User: The target is peptide methionine sulfoxide reductase MsrA: MKLDYVIVAGGCFWGLEDLLRSLDGVTSTKVGYSGGDFDDPTYADIITGKTGHAEAVRVEYDQDEISLEEILHYFFKIHDPTTKNRQGNDVGTSYRSAAFYRDDAQKAIIENVIDEVNEIGRFENEVVTTVTLETEFYDAEAYHQNYLQRNPSGYSCHFERD

The starting design is a 68-residue minibinder: GLEEEIKKVEAEYRKMKEYAEKEGLSEEEVKSARFRFPLYFTLKVEPFFEDKKELEEANKKFIEFMNQ

In silico complex, binder last:
Amino acid sequence: MKLDYVIVAGGCFWGLEDLLRSLDGVTSTKVGYSGGDFDDPTYADIITGKTGHAEAVRVEYDQDEISLEEILHYFFKIHDPTTKNRQGNDVGTSYRSAAFYRDDAQKAIIENVIDEVNEIGRFENEVVTTVTLETEFYDAEAYHQNYLQRNPSGYSCHFERD
Amino acid sequence: GLEEEIKKVEAEYRKMKEYAEKEGLSEEEVKSARFRFPLYFTLKVEPFFEDKKELEEANKKFIEFMNQ
């Protein structure tokens, strides 16, 4: 087992976490807030749009079972990465598409996958996902973790695209 | 308890309204936030209810609060 992680954002983290957790090789997920300049945000702070944080998922995976590239390609299948600061009905900077890198190797992998997604032509418009250096990841409240496992009919705007 | 959780969600909603007015959020941003608050309310208070009809009634009262 050779664990690593990546932090990604793409709309409400409930649906994003649920689908990302389903990948073989993903060992754990955690939903939270990242990318802004506001300490210790609450969910209510986030949905008002005042923090600059994105709703994000920290995806821990076994590199022997799944690659960062495979996770990222799936990530781009399960949300719309072409709508700036929105995902469906969820509007604001907190619902932006984002990927966070720790080093130049990760950055290069993320950027290459974005190029491949644009070349595939899945979407009418180009990917607008922000690719920025990872900062603090604030764990969301416990009741947000694994939300759709506990509430299968709960709100989600995520689905796997062709 | 239940009353305490309701008051916390109400306070967070007032905080959102103050922020929206102060910072001039777009109509779409405000609409998105208003859509999310009933979902957040349900999340916070659901454990205190065994009867779905009572939870639905509490939700309606919260929506009435939002519309004040």
């Amino acid at each position: 087992m050779k664990l690593d992680y990546v932090i990604v954002a793409g709309g409400c983290f409930w649906g994003l976490e649920d689908l990302l957790r389903s990948l073989d090789g993903v060992t754990s997920t955690k939903v939270g807030y990242s990318g802004g300049d506001f300490d210790d945000p609450t969910y209510a702070d986030i949905i008002t749009g005042k923090t600059g944080h994105a709703e994000a998922v920290r995806v821990e995976y076994d590199q022997d079972e799944i690659s960062l590239e495979e996770i990222l390609h799936y990530f781009f299948k399960i949300h719309d990465p072409t709508t700036k600061n929105r995902q469906g009905n969820d509007v604001g900077t907190s619902y932006r598409s984002a990927a966070f890198y720790r080093d130049d190797a990760q950055k290069a992998i993320i950027e290459n996958v974005i190029d491949e997604v644009n070349e595939i032509g899945r979407f009418e418009n180009e990917v607008v996902t922000t690719v920025t250096l990872e900062t603090e990841f604030y764990d969301a409240e416990a009741y947000h973790q694994n939300y759709l496992q506990r509430n299968p009919s709960g709100y989600s705007c995520h689905f796997e695209r062709d | 308890g239940l009353e305490e959780e309701i008051k916390k969600v109400e306070a967070e909603y007032r905080k959102m309204k103050e922020y929206a007015e102060k910072e001039g959020l777009s109509e779409e941003e405000v609409k998105s936030a208003r859509f999310r608050f009933p979902l957040y309310f349900t999340l916070k208070v659901e454990p205190f209810f065994e009867d779905k009809k009572e939870l639905e009634e509490a939700n309606k009262k919260f929506i009435e609060f939002m519309n004040q």

Where does it sit on the target?

Advisor: Its second helix lies across an aromatic patch formed by target Trp14, Tyr43, Tyr143, Tyr147 and Tyr155, and reaches a target loop carrying Arg86, Asp90 and Val91. Its first helix rests along the target stretch from Ala44 to Lys50. All structures and binding outcomes here are predicted by a computational model, not measured.

User: With that design as the current lead, what does Glu12→Lys + Ser32→Asn + Arg36→Gly do? Binder Glu12 touches target Ala44, and Ser32 hydrogen-bonds to the backbone of target Asn89 and Val91. Binder Arg36 meets target Cys12 and Ile47, hydrogen-bonds to Tyr43 and forms a salt bridge with Asp90.

Advisor: The mutant is inferior by the score and has no reliable pose. Glycine cannot supply arginine's side-chain contacts and tends to loosen helices, but any of the three replacements could be responsible.

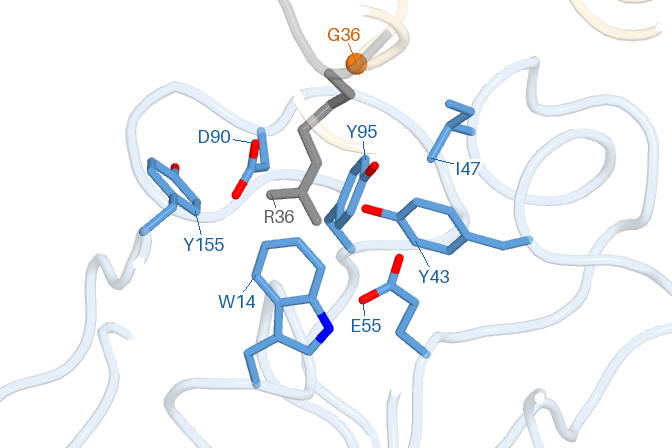
Arg36→Gly laid onto the earlier pose near target Tyr43, Ile47 and Asp90, with the old side chain gray, the new residue orange and target residues blue. The close-ups each come from a single predicted structure, whose polar contacts are dashed; the text goes by what most predictions agree on, which may be fewer bonds.

User: What about Arg36→His alone, at that spot beside target Asp90?

Advisor: Predicted affinity is higher, and this becomes the current lead. His36 hydrogen-bonds to target Asp90 and Tyr95 and rests against both, as well as Tyr155. Binder Tyr19 loses its hold on target Gly49. A compact side chain with a good packing surface may suit these aromatic surroundings better than a long, charged one.

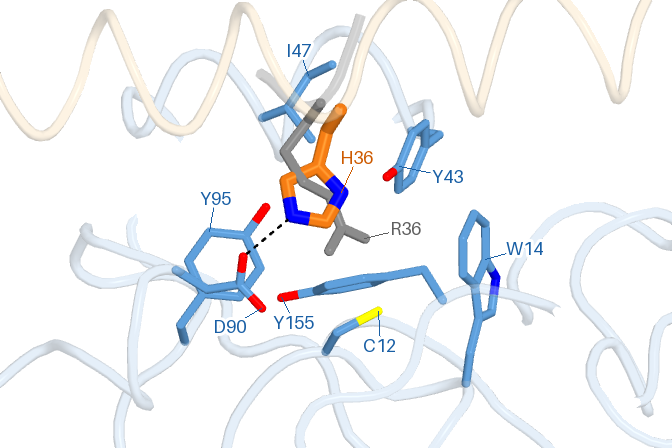
Arg36→His among target Tyr43, Asp90, Tyr95 and Tyr155.

User: Binder Phe37 leans on target Ile47. How does Phe37→Met fare?

Advisor: The modelled interaction gets weaker. Methionine still reaches target Ile47, and binder Tyr19 regains contact with target Gly49, so the contacts don't explain the decline. Perhaps the rigid ring fills the space better.

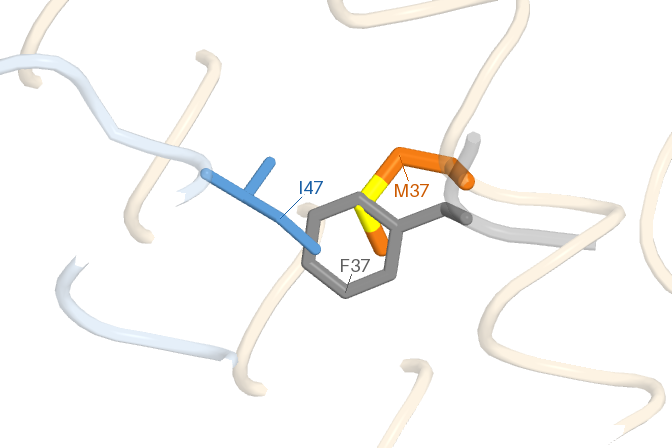
Phe37→Met beside target Ile47.

User: And His36→Gln, where histidine hydrogen-bonds to target Asp90 and Tyr95?

Advisor: By the model, this mutant is far less likely to bind, and its placement is uncertain. Glutamine can also form hydrogen bonds, which suggests that this ability alone is not enough here.

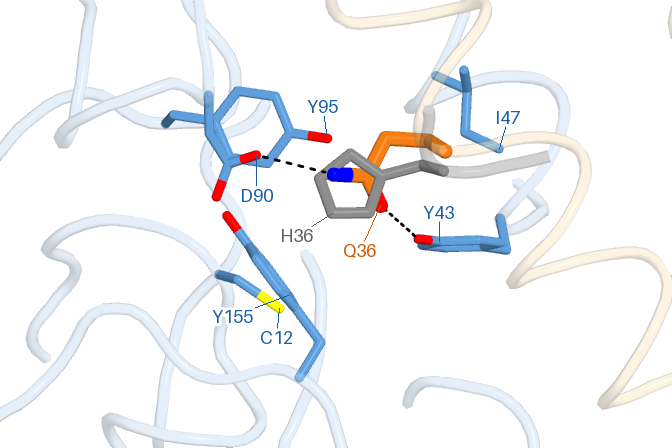
His36→Gln near target Asp90, Tyr95 and Tyr155.

User: Binder Leu39 lies against target Trp14 and Tyr155. What happens with Leu39→Arg?

Advisor: Predicted affinity is much lower, and no dependable pose emerges. A likely reason is the cost of burying a charge where leucine offers the two rings a nonpolar surface.

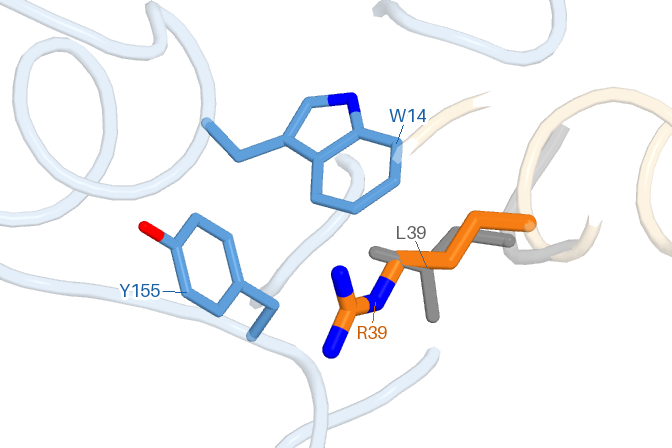
Leu39→Arg beside target Trp14 and Tyr155.

User: Consider Met16→Tyr + Ser32→Arg + Phe35→Val. Met16 touches target Thr48, Ser32 nestles against target Asp90 and Val91, and Phe35 meets target Tyr155.

Advisor: It is far inferior by the score, and the model cannot place it with confidence. Arginine might crowd the target loop, and valine is a poor helix former, but these effects cannot be separated from the change at 16.

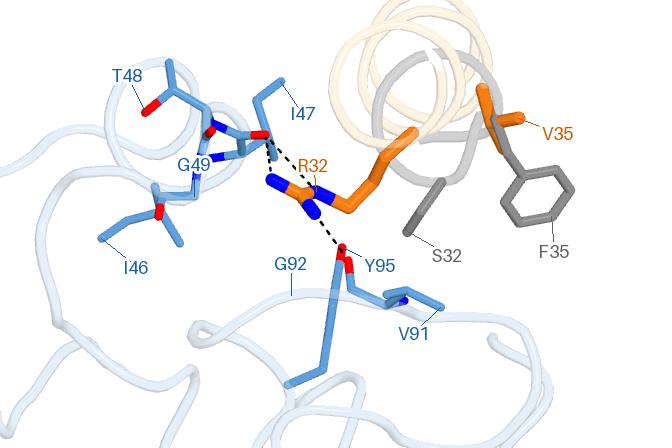
Ser32→Arg + Phe35→Val with target Ile47, Val91, Gly92 and Tyr95.

User: What of Tyr19→Gln + Ser32→Val + Phe35→Tyr? Tyr19 rests on target Thr48 and Lys50, Ser32 bonds to the backbone of target Val91, and Phe35 touches target Tyr155.

Advisor: The modelled interaction gets much weaker, with no trustworthy arrangement of the chains. Valine lacks serine's hydrogen-bonding hydroxyl, which is one possible cause among several.

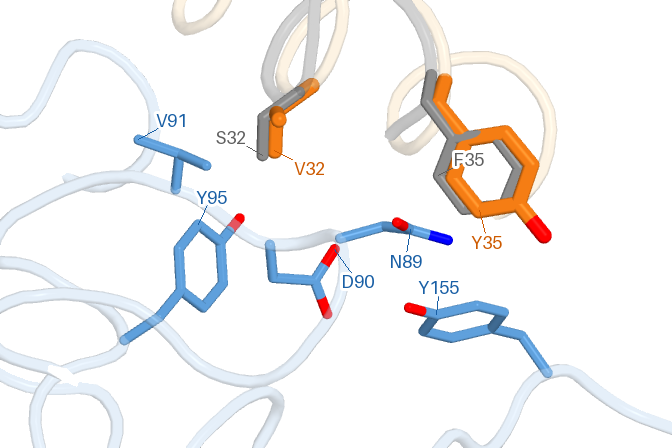
Ser32→Val + Phe35→Tyr near target Asp90, Val91 and Tyr155.

User: And Phe35→Tyr by itself, against target Tyr155?

Advisor: Predicted affinity is about the same, so the current lead keeps phenylalanine. Tyrosine preserves the contact, and its hydroxyl seems to add nothing. This points toward positions 19 or 32, or the combination, as the trouble in the previous mutant.

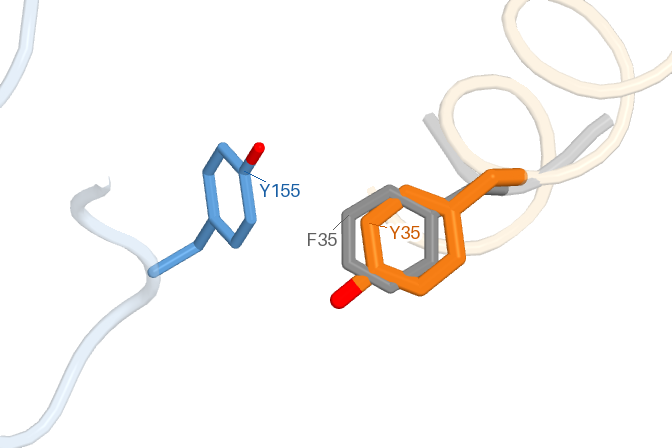
Phe35→Tyr beside target Tyr155.

User: Leu25, in a binder loop, only grazes target Thr48. What does Leu25→Thr do?

Advisor: The mutant is far superior by the score and becomes the current lead. Thr25 has no lasting contact with the target, while binder Glu29 gains one with target Gly92. That hardly explains so large a gain. A small polar residue may settle the loop and help position the second helix.

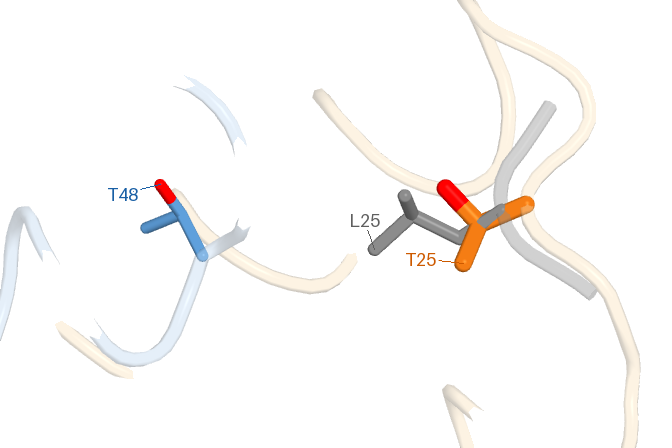
Leu25→Thr near target Thr48.

User: Binder His36 still bonds to target Asp90 and Tyr95 and touches Tyr155. How does His36→Met compare?

Advisor: The modelled interaction is essentially unchanged in strength, and histidine stays. Methionine gives up the hydrogen bonds and lies against target Trp14 and Tyr155. Nonpolar packing apparently compensates, which the more polar glutamine may be unable to do.

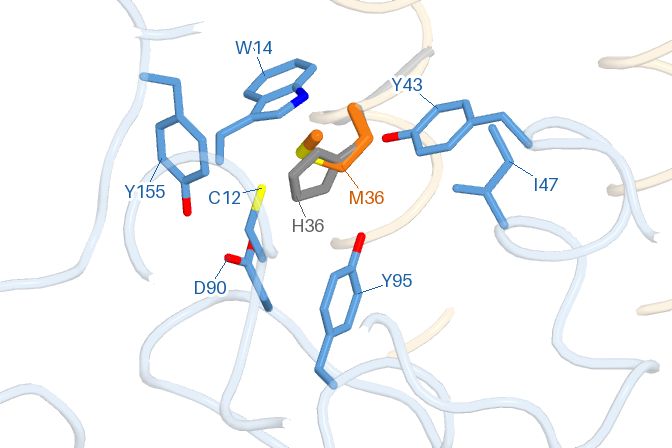
His36→Met among target Trp14, Asp90, Tyr95 and Tyr155.

User: What about Tyr40→Ile, where the binder's ring meets target Tyr43 and Tyr143?

Advisor: Predicted affinity is far lower. Isoleucine keeps target Tyr43 and picks up Trp14, but loses Tyr143. The short, branched side chain probably cannot span the surface that the ring covers.

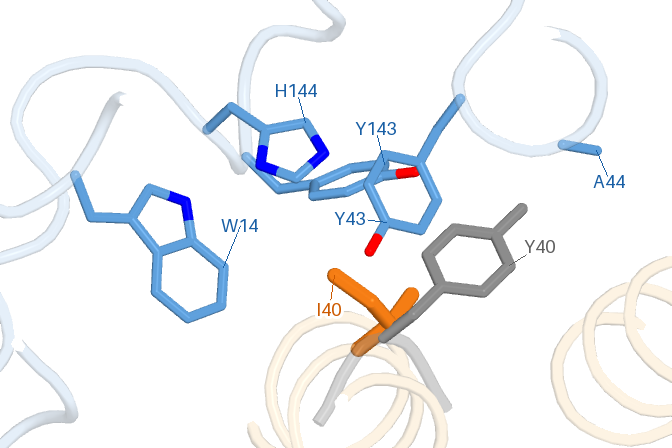
Tyr40→Ile with target Trp14, Tyr43 and Tyr143.

User: Take Tyr19→Ile + Leu39→Lys + Leu43→Ile. Tyr19 touches target Lys50, Leu39 meets target Trp14 and Tyr155, and Leu43 sits among target Trp14, Tyr143 and Tyr147.

Advisor: This one is much less likely to bind, by the model, and its pose is unresolved. Lysine at 39 may pay the same penalty for charge as arginine, though the other replacements could contribute.

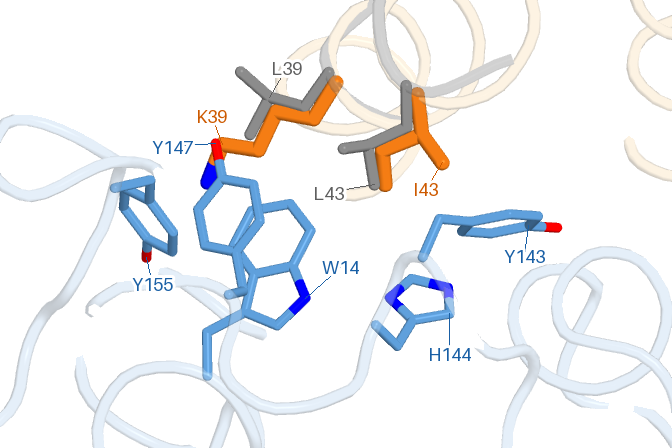
Leu39→Lys + Leu43→Ile laid onto the earlier pose, near target Trp14, Tyr143, Tyr147 and Tyr155.

User: How about Glu29→Leu + Tyr40→Ile + Leu43→Tyr? Glu29 contacts target Val91 and Gly92, Tyr40 spans target Tyr43 and Tyr143, and Leu43 adjoins target Trp14, Tyr143 and Tyr147.

Advisor: By the score it is greatly inferior, and the model finds no convincing complex. Tyr40→Ile is already costly alone, so this says little about the other two replacements.

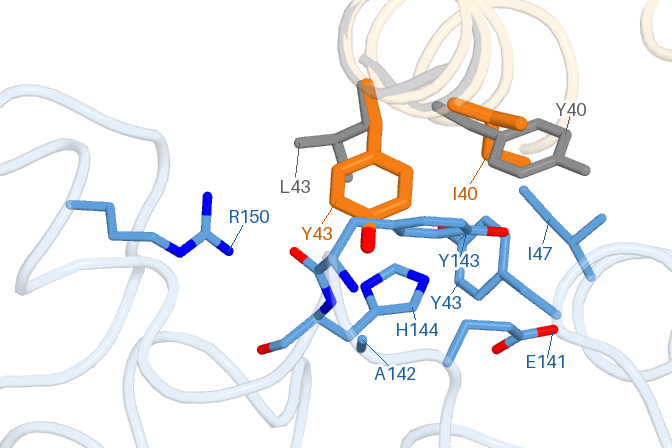
Tyr40→Ile + Leu43→Tyr laid onto the earlier pose, near target Tyr43, Tyr143 and His144.

User: What does Leu39→Tyr do at leucine's contact with target Trp14 and Tyr155?

Advisor: The modelled interaction gets weaker. Tyrosine touches the same two residues, so the contacts alone give no explanation. Its larger, flat side chain may fit them less snugly.

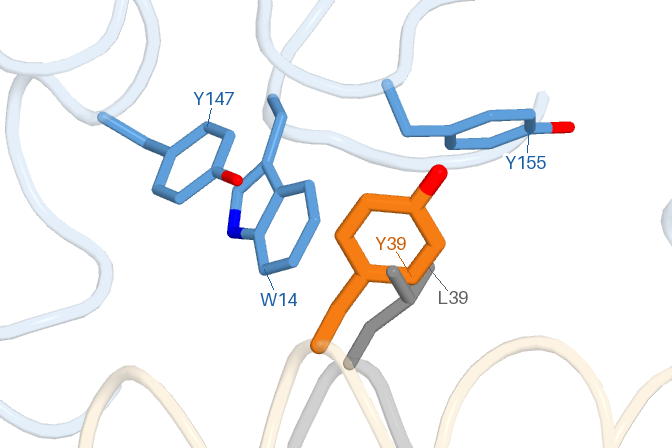
Leu39→Tyr with target Trp14, Tyr147 and Tyr155.

User: And Glu28→Lys + Leu43→Ile + Lys44→Glu? Glu28 forms a salt bridge with target Arg86 and touches Val91, Leu43 meets target Trp14, Tyr143 and Tyr147, and Lys44 lies on target Tyr143.

Advisor: Predicted affinity is much lower, and the binder's position is in doubt. Lysine at 28 would face a like charge on target Arg86, and isoleucine changes the shape presented to the aromatic patch, but no single cause is isolated.

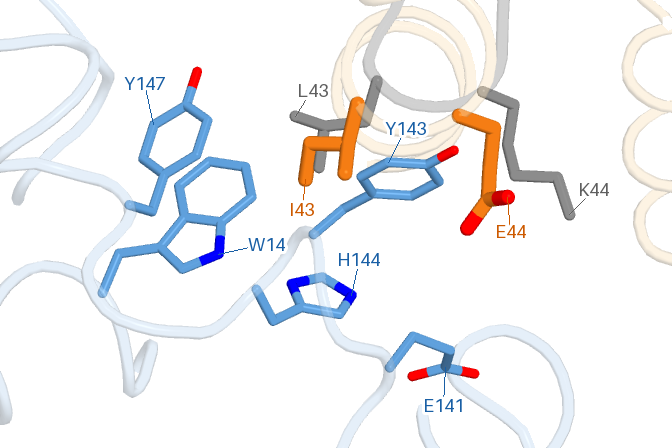
Leu43→Ile + Lys44→Glu near target Trp14, Glu141, Tyr143 and Tyr147.

User: What happens with Glu10→Gln + Glu56→Lys + Met66→Gln? The first lies in the binder's first helix, the others in its third, and none steadily touches the target.

Advisor: The mutant is more likely to bind, by the model, and all three replacements enter the current lead. The new residues make no lasting contact with the target either, leaving the gain unexplained. The shift toward positive charge or an effect on the binder's own fold might matter.

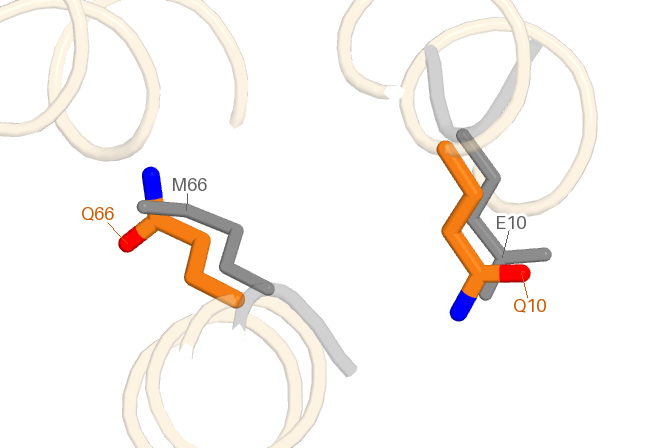
Glu10→Gln + Met66→Gln, with no target residue close enough to draw.

User: In this new background, how does Leu39→Tyr fare, with leucine still against target Trp14 and Tyr155?

Advisor: It is again inferior by the score, and again both partners are retained. The repeat supports a preference for leucine's shape here.

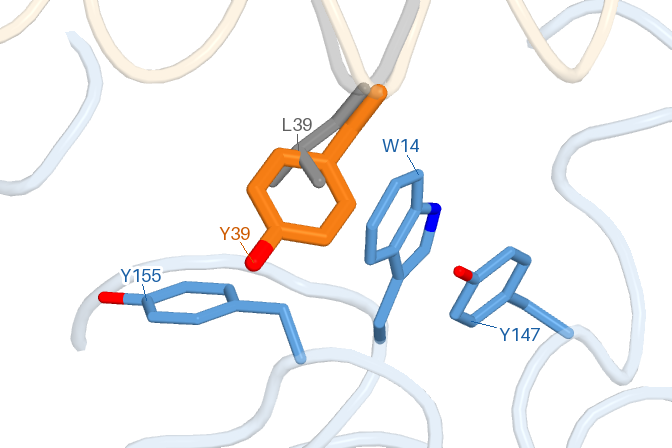
Leu39→Tyr beside target Trp14, Tyr147 and Tyr155.

User: Binder Met16 reaches from the first helix to target Thr48. What about Met16→Ile?

Advisor: The modelled interaction gets far weaker. Isoleucine touches target Ile47 instead of Thr48. Methionine's flexible reach may be needed to seat this helix, while branching close to the backbone could disturb it.

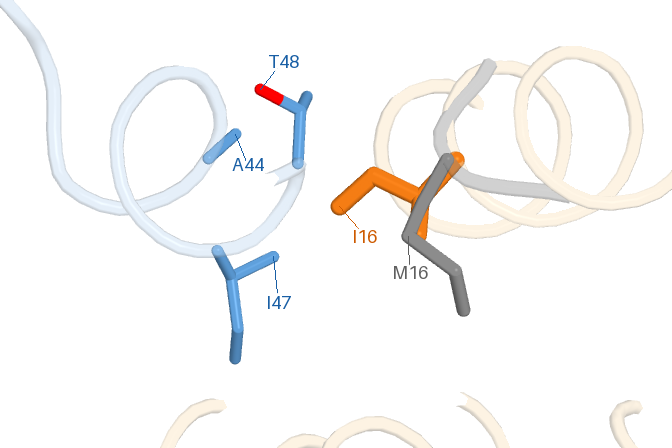
Met16→Ile near target Ala44, Ile47 and Thr48.

User: Pro38 sits in the binder's second helix without any regular target contact. What does Pro38→Ala do?

Advisor: Predicted affinity is higher, making this the current lead. Ala38 has no steady target partner either, but its neighbours shift. Binder His36 gains target Ile47 while losing Tyr155 and the hydrogen bond to Tyr95. Binder Phe37 and Tyr40 both gain target Ala44, and Tyr40 leaves target Tyr143. Proline lacks the backbone NH that a helix uses for hydrogen bonding, so alanine probably allows a more regular helix.

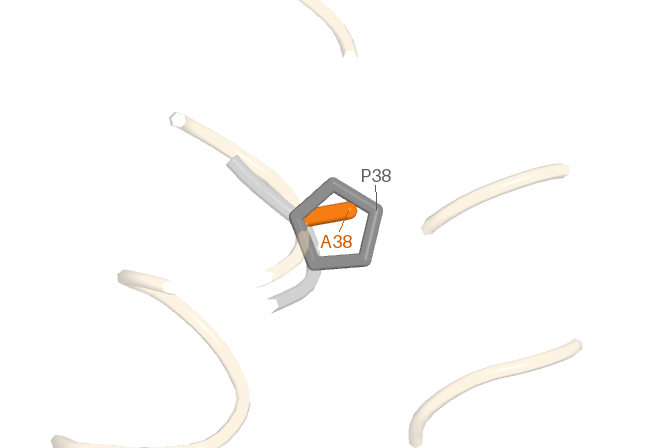
Pro38→Ala, with no target residue near enough to draw.

User: Which design comes out best overall?

Advisor: The one carrying Glu10→Gln + Leu25→Thr + Arg36→His + Pro38→Ala + Glu56→Lys + Met66→Gln. It is far superior to the start by the score, and its interface is predicted with confidence.

Its sequence is: GLEEEIKKVQAEYRKMKEYAEKEGTSEEEVKSARFHFALYFTLKVEPFFEDKKELKEANKKFIEFQNQ

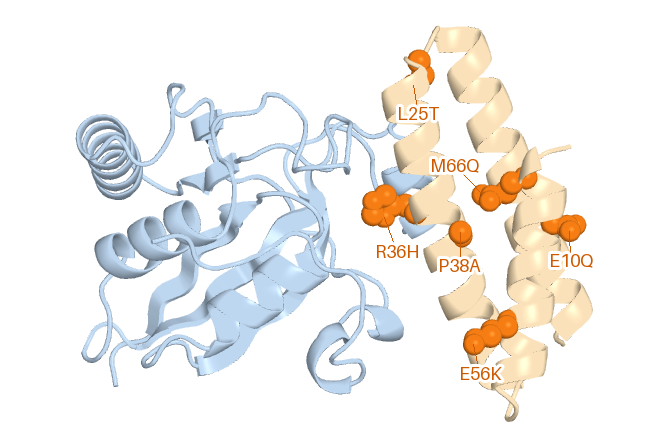
The whole final complex, with the target pale blue, the binder pale orange and side chains that differ from the start as orange spheres.

User: So what does this target want from a binder?

Advisor: The predictions favor a helix presenting well-fitted nonpolar side chains to the aromatic patch. On the binder, that means leucine at 39, rings at 37 and 40, and either phenylalanine or tyrosine at 35. Position 36 suits histidine, which bonds to target Asp90, or methionine, which relies on packing. On the first helix, methionine at 16 is preferred against target Thr48.

The modelled interface also uses binder Leu43 against target Trp14, binder Glu28 opposite target Arg86, and binder Ser32 on the backbone of target Val91. These change only in combinations, so their individual importance is less certain. Away from direct contact, the predictions favor threonine in the loop at 25 and alanine over proline at 38.

They disfavor arginine or tyrosine at 39, glutamine or arginine at 36, methionine at 37, and isoleucine at 16 or 40.